Biochemist: The target is an Aeromicrobium shikimate kinase, with this sequence: MAPIVIVGPPGAGKSTTAQLVADRMGLAVRDTDADVEAEQGVSVQDIFIESGEARFRELEHEAVVRALAEHDGIVSLGGGAPVHEGTRELLREHRVVFLDVGLAQAAARVGMNSGRPLLLGNVRGQLKRLMDDRRPIYLEVATTVIDTDALSPDEVADAVIAFVEEDAR

The starting design is a 78-residue minibinder: SVESLLEAFFDVIDGSEPKSLVRLYFFRERYRDLLREIPEEAAEEAAERVRRENGPERERRARRFLALRRRARAEAAQ

Co-folded model of the target and the binder:
Amino acid sequence: MAPIVIVGPPGAGKSTTAQLVADRMGLAVRDTDADVEAEQGVSVQDIFIESGEARFRELEHEAVVRALAEHDGIVSLGGGAPVHEGTRELLREHRVVFLDVGLAQAAARVGMNSGRPLLLGNVRGQLKRLMDDRRPIYLEVATTVIDTDALSPDEVADAVIAFVEEDAR
Amino acid sequence: SVESLLEAFFDVIDGSEPKSLVRLYFFRERYRDLLREIPEEAAEEAAERVRRENGPERERRARRFLALRRRARAEAAQ
Repeated sequence: MAPIVIVGPPGAGKSTTAQLVADRMGLAVRDTDADVEAEQGVSVQDIFIESGEARFRELEHEAVVRALAEHDGIVSLGGGAPVHEGTRELLREHRVVFLDVGLAQAAARVGMNSGRPLLLGNVRGQLKRLMDDRRPIYLEVATTVIDTDALSPDEVADAVIAFVEEDAR
Repeated sequence: SVESLLEAFFDVIDGSEPKSLVRLYFFRERYRDLLREIPEEAAEEAAERVRRENGPERERRARRFLALRRRARAEAAQ
């Protein structure tokens, strides 16, 4: 079976959805951020801190190339992975599910509505800008879009499965 | 201030999801100028304060703090 790729911004629930779909379909999940960590022996946060964003994006692209070549199940991409043009070219040839989410839900999921938001400044505005900048990229590569705002994780997984079953016909 | 920077740093480290970069990115953007402007002596004092925190990750946290400052300064030189 060709891989099913899941993309979306921070807070979209990509990891949760990927696991639910994989469990229900008897598939395995491959997470490109986890792949980068395994290959480098350090966390993605440490790569970003020590080596910088540009280096992380190249490692991320390489992990996507490997996952799409090797895996037949669910491939979950880090939120920034489609920013790399080479990754976008690959994704146009694959089944890509964009898990769309609104700002309010995304902010709640990443913890920006709780704790100490003032220490990081205008984080809600920064998150909005990040999401607005990336949404056209997700739309460019997506085969289908699932609006997750009004859906439970189980309902999102059902929608992904429905897409996969429809596409196979 | 350095105190506010350290409070924000702990919040990012303690509050971040394991693979999420978004809070770390926003921390860097918020404190980019302060990270660049901290003199070496003050950075070392801040790192030592982090080490005195007695958390299970104190050495890693101190290293991360100094690395963020190095990255901010390296980017300013470009």

How does it sit?

Structural biologist: The structures and binding effects here are all computed by a model, not measured. The binder's helix 2 lies between the target's V44–F56 region and its M112–L127 stretch. Helix 1 meets the target's R116, L119 and L120, while helix 4 runs along its D46, I49, E50 and S51.

Biochemist: Each mutant is compared with its parent, the best design so far. The binder's L68, in helix 4, rests against the target's I49. Does L68E reduce affinity?

Structural biologist: Yes, predicted affinity falls sharply, and no reliable pose emerges. A carboxylate probably makes a poor partner for greasy isoleucine.

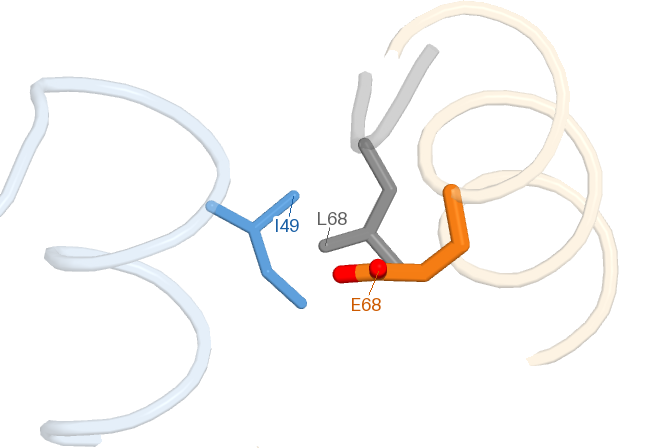
L68E beside the target's I49, with the old side chain gray, the new one orange and target residues blue. Each close-up shows one of several predicted models, with close polar atoms joined by dashes; the discussion ignores those that don't recur across predictions.

Biochemist: The binder's loop residue E17 grazes the target's Q45 and R109. Does E17D improve binding?

Structural biologist: No, it's predicted to be roughly neutral, so the parent stays. The shorter acid brushes only Q45, and the binder's K19 leaves the target's D33 and A34, apparently at little cost.

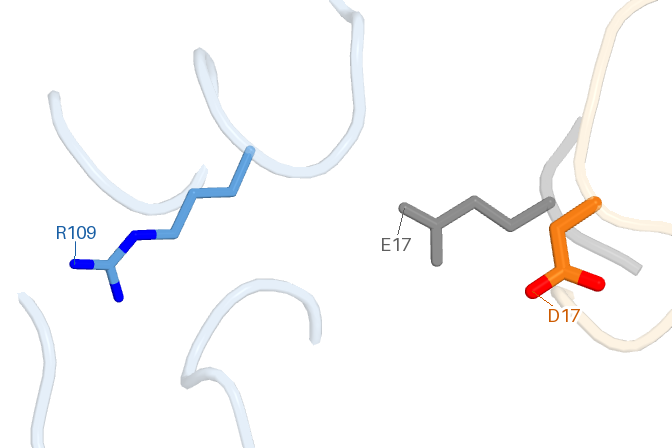
E17D with the target's R109.

Biochemist: The binder's R28, in helix 2, touches the target's F48 and pairs with E53; its R60, in helix 4, pairs with the target's D46. How does R28P/R60G affect the thermodynamic favourability of binding?

Structural biologist: It goes down in the prediction, leaving no trustworthy pose. Both salt bridges become impossible, and proline and glycine both tend to destabilise helices, so either substitution could be responsible.

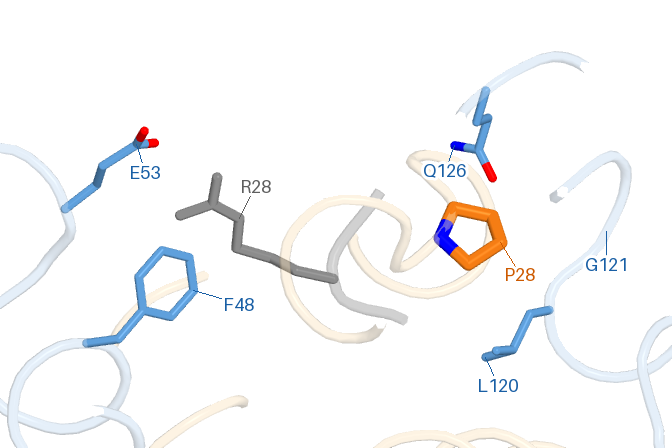
R28P laid onto the parent's pose, near the target's F48 and E53.

Biochemist: The binder's F27, in helix 2, contacts the target's L120, and L68 meets its I49. True or false: F27Y/L68R makes a weaker binder.

Structural biologist: True, it's predicted to be much weaker, with its placement uncertain. Either charge at 68 now accompanies a large loss, suggesting a need for a hydrophobic residue, though the tyrosine may contribute here.

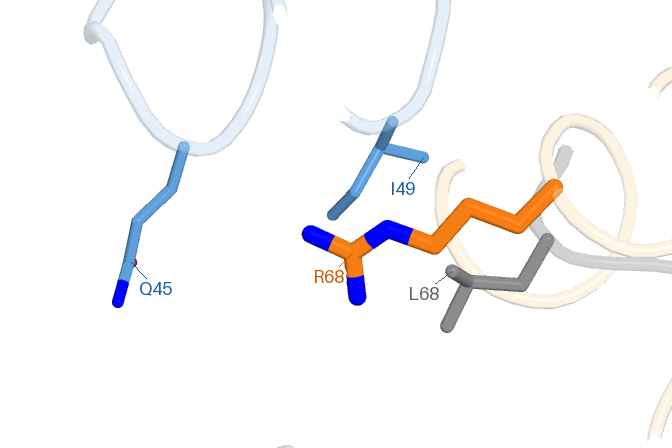
L68R laid onto the parent's pose, with the target's Q45 and I49.

Biochemist: The binder's A8, in helix 1, touches the target's L119, and L24, in helix 2, nestles against its Q45, F48 and I49. Can you help me understand how A8I/L24E affects recognition?

Structural biologist: Predicted recognition suffers badly, and the model finds no dependable arrangement. I suspect the cost of burying glutamate against F48 and I49, but the substitutions aren't separated.

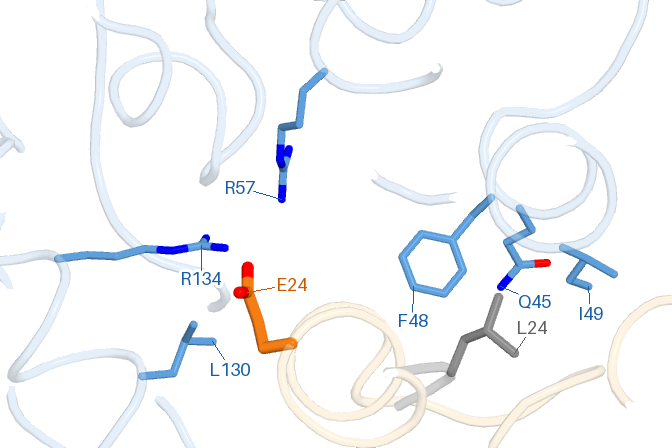
L24E laid onto the parent's pose, facing the target's Q45, F48 and I49.

Biochemist: In the binder's helix 2, Y31 leans on the target's L119 and hydrogen-bonds to its backbone, while L35 has no stable target contact. Tell me if Y31R/L35G compromises binding.

Structural biologist: Yes, modelled binding is severely compromised, with no convincing pose. Arginine may not replace the ring and hydroxyl, or glycine may loosen the helix.

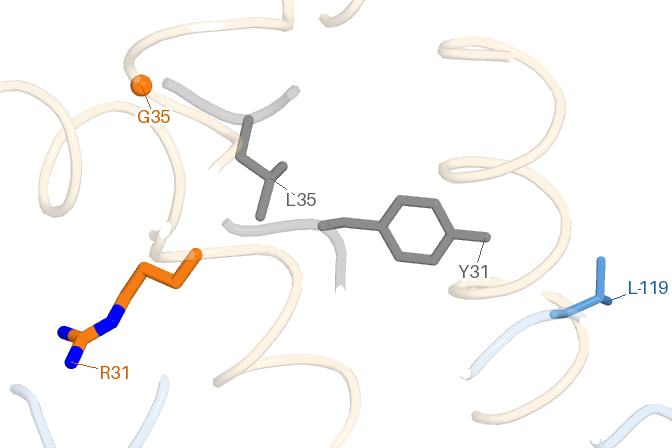
Y31R/L35G laid onto the parent's pose, with the target's L119.

Biochemist: The binder's F26, in helix 2, contacts the target's M112, V123, Q126 and L127; R71, in helix 4, touches its S51. Does F26L/R71T reduce affinity?

Structural biologist: No, predicted affinity increases, and this becomes the parent. L26 sits against the target's Q126, L127 and L130. T71 hydrogen-bonds to the backbone of its I49 and fits against E50, S51 and G52. The binder's Y25 also reaches the target's L130, and A8 moves to L118. The smaller side chains may allow closer seating, but neither earns the credit alone.

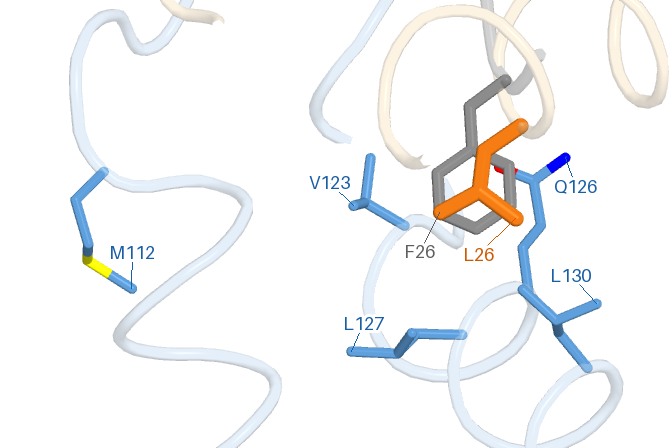
F26L among the target's M112, V123, Q126, L127 and L130.

Biochemist: The binder's L5, in helix 1, just brushes the target's L118. Does L5Y improve binding?

Structural biologist: No, it makes predicted binding worse. Tyrosine finds no lasting target contact, although the binder's R63 gains a salt bridge to the target's E50. The contacts don't explain the decline.

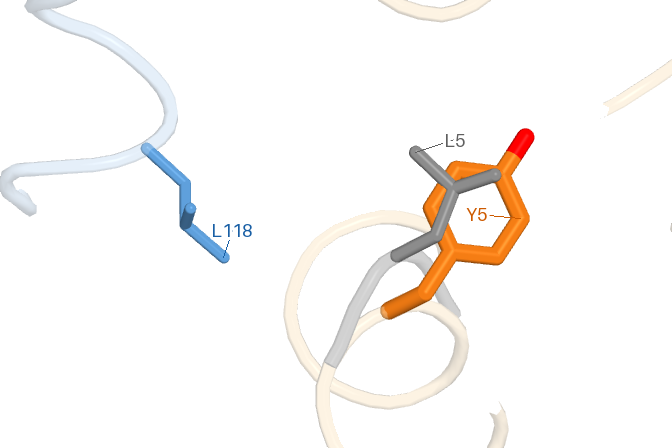
L5Y with the target's L118.

Biochemist: Starting from that same lightly touching leucine, what does L5V do to the favourability of binding?

Structural biologist: It's essentially unaffected in the model, and we keep the parent. Valine also misses the target, and the binder's A8 leaves the target's L118. That contact looks dispensable, so tyrosine's problem may be its bulk.

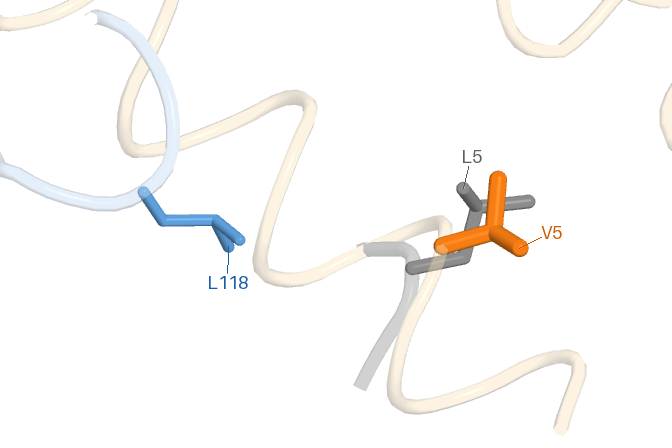
L5V with the target's L118.

Biochemist: The binder's L21, in helix 2, is tucked among the target's V44, Q45, F48 and F56. True or false: L21E weakens binding.

Structural biologist: True, modelled binding is weaker. Glutamate retains only V44 and lies near the target's D33. Lost hydrophobic contact and repulsion between the acids probably both matter.

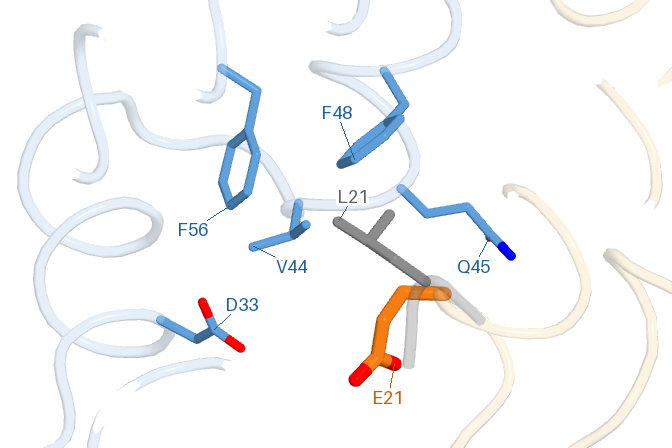
L21E with the target's D33, V44, Q45, F48 and F56.

Biochemist: The binder's R23, in helix 2, skims the target's V110, G111, M112 and L119. What does R23M mean for recognition?

Structural biologist: Predicted recognition looks essentially the same, so it isn't adopted. Methionine settles against the target's M112 and V123, and helix 4 gains contacts, without evident net benefit.

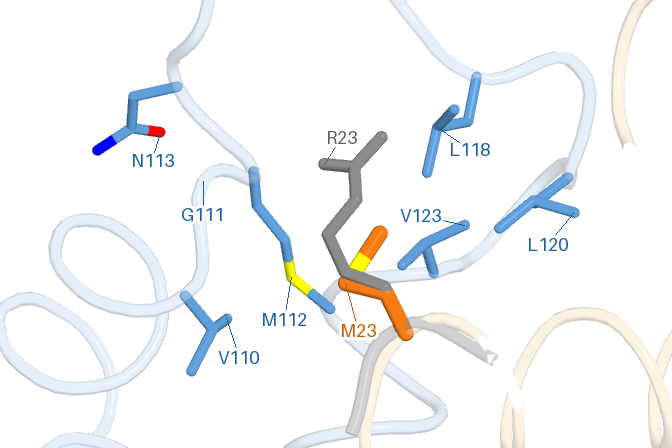
R23M near the target's V110, G111, M112 and V123.

Biochemist: Back to the binder's R28, which touches the target's F48 and pairs with E53. Tell me if R28D compromises binding.

Structural biologist: Yes, it's predicted to. The pose shifts, aspartate meets the target's Q126 instead, and the binder's L21 loses the target's Q45. A short acid probably can't cover F48 and would be repelled by E53.

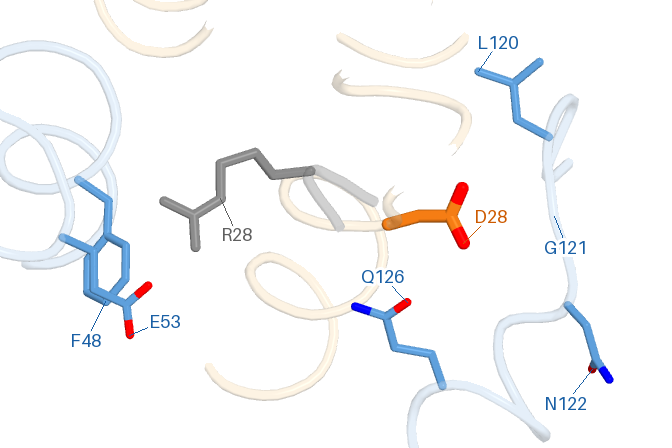
R28D with the target's F48, E53 and Q126.

Biochemist: The binder's A8 touches the target's L118 in this parent, and R28 still meets F48 and E53. Does A8L/R28H reduce affinity?

Structural biologist: No, predicted affinity seems steady, and the parent stands. L8 reaches the target's L119 and L120, while H28 keeps F48 without the salt bridge. Covering F48 may matter more than charge, although the leucine, or a new salt bridge from the binder's D11 to the target's R116, could be compensating.

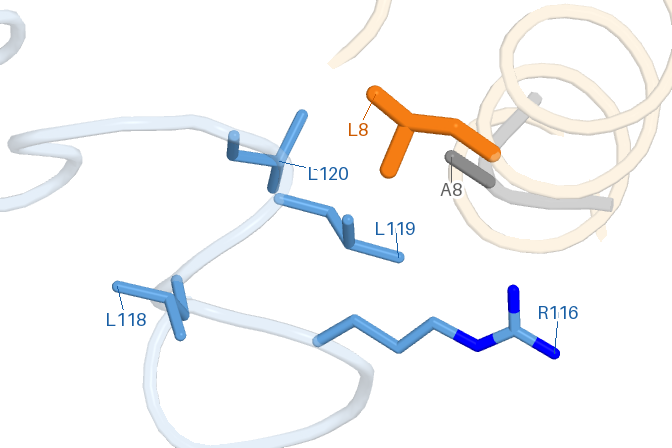
A8L with the target's R116, L118, L119 and L120.

Biochemist: The binder's F27 now only grazes the target's L119. Does F27S improve binding?

Structural biologist: No, predicted binding is far worse, and no credible pose remains. So light a contact doesn't explain that. The ring may support the binder's own fold or hold neighbouring side chains in place.

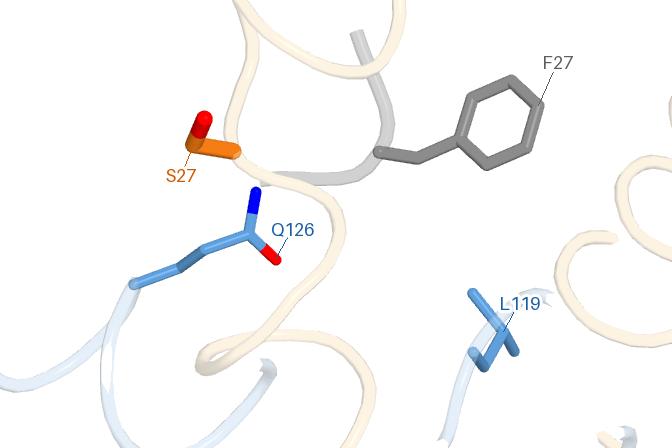
F27S laid onto the parent's pose, with the target's L119 and Q126.

Biochemist: The binder's R30, in helix 2, now lies against the target's Q126. How does R30L affect the favourability of binding?

Structural biologist: It goes up in the prediction, and this is the new parent. Leucine keeps Q126 and adds the target's G121 and V123, while the binder's Y31 gains contact with the target's L120, including a backbone hydrogen bond. A compact nonpolar side chain seems to suit this uncharged surface.

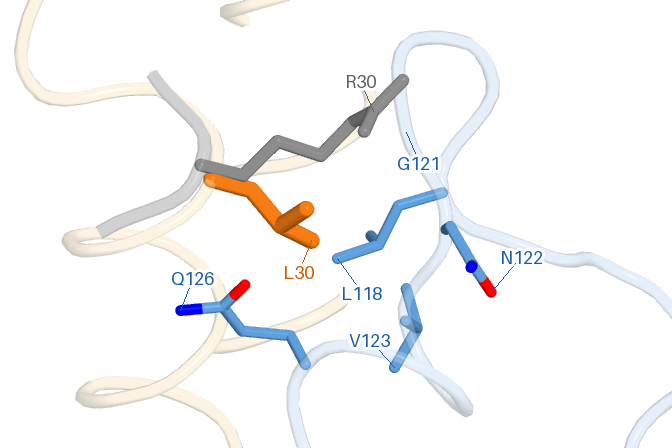
R30L with the target's G121, N122, V123 and Q126.

Biochemist: The binder's R61, in helix 4, makes no persistent target contact. True or false: R61Q makes a weaker binder.

Structural biologist: False, it's predicted to be much stronger, and it takes over as parent. Glutamine doesn't engage the target either, but the binder's K19 regains the target's D33 and A34, and its S20 makes a backbone hydrogen bond to the target's Q45. The effect looks indirect, perhaps through settling that loop; the contacts don't show how.

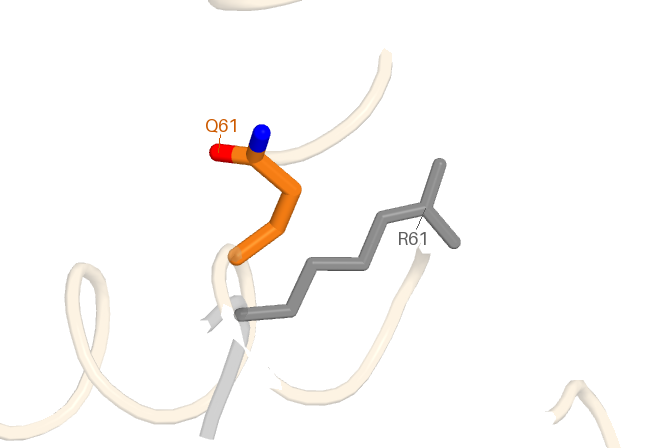
R61Q, with no target residue close enough to be drawn.

Biochemist: The binder's V22, in helix 2, touches the target's P10 and V110. Can you explain how V22Y affects recognition?

Structural biologist: Recognition suffers in the model. Tyrosine contacts the target's P9, P10 and L130 but not V110, and the binder's K19 loses the target's D33, A34 and E37. The larger ring may push that loop away.

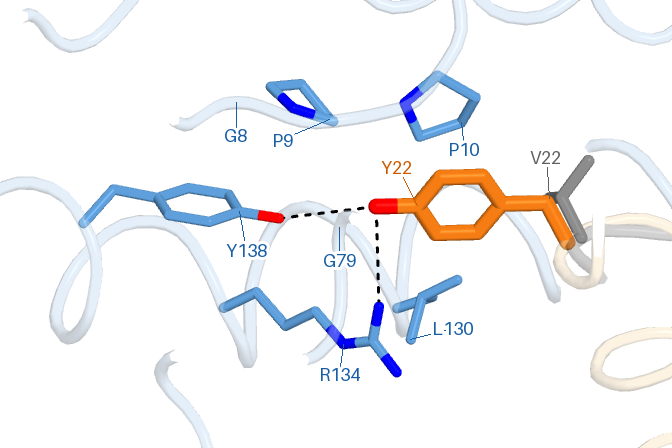
V22Y near the target's P9, P10 and L130.

Biochemist: The binder's L24 still sits against the target's Q45, F48 and I49. Tell me if L24F compromises binding.

Structural biologist: Yes, predicted binding is compromised. Phenylalanine keeps those partners, but the binder's K19 again loses the target's D33, A34 and E37, and its E29 comes near the target's like-charged E53. Extra bulk probably disturbs the seating.

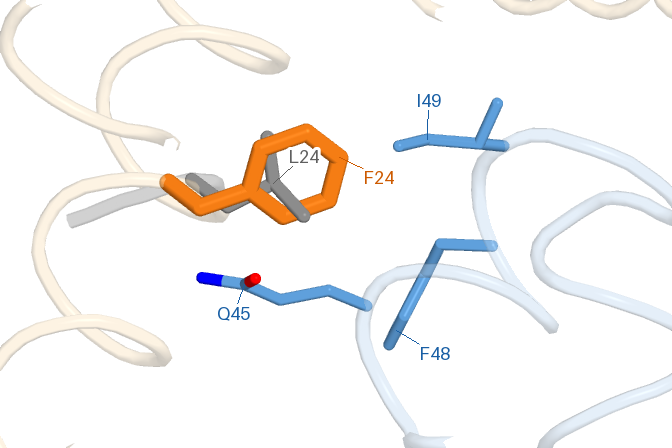
L24F with the target's Q45, F48 and I49.

Biochemist: Which design comes out best overall?

Structural biologist: The one carrying F26L/R30L/R61Q/R71T, predicted to bind far better than the start, with a confidently modelled interface: SVESLLEAFFDVIDGSEPKSLVRLYLFRELYRDLLREIPEEAAEEAAERVRRENGPERERQARRFLALRRTARAEAAQ

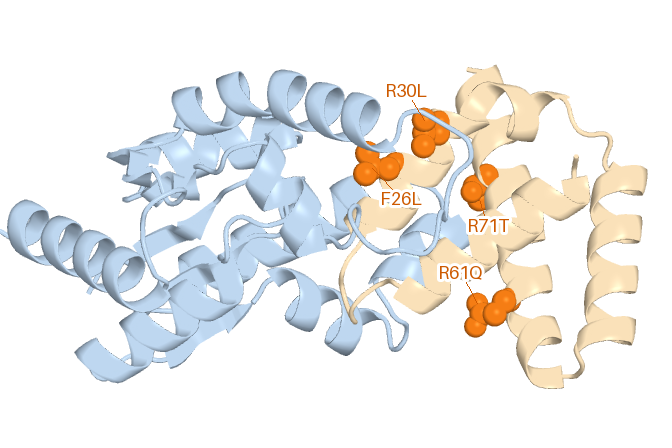
The final complex, with the target pale blue, the binder pale orange and side chains that differ from the start as orange spheres.

Biochemist: So what does this target want from a binder?

Structural biologist: The predictions favour leucines at binder positions 21, 24 and 68, covering the target's hydrophobic patch around F48 and I49. Across the interface, they favour the binder's L30 by the target's G121 and V123, Y31 against its L119 and L120, and a small V22 beside its P10. The binder's L26 and T71 are supported as a pair.

Around the edges, the best model has the binder's K19 by the target's D33, A34 and E37, R64 paired with its D46, and R28 covering F48 while pairing with E53. It also keeps the binder's F27 and Q61, which seem to matter indirectly.

The predictions argue against charges facing the hydrophobic patch, an acid at binder position 28, serine at 27, and larger aromatic replacements at 5, 22 or 24. They favour a close, mostly aliphatic fit over added bulk.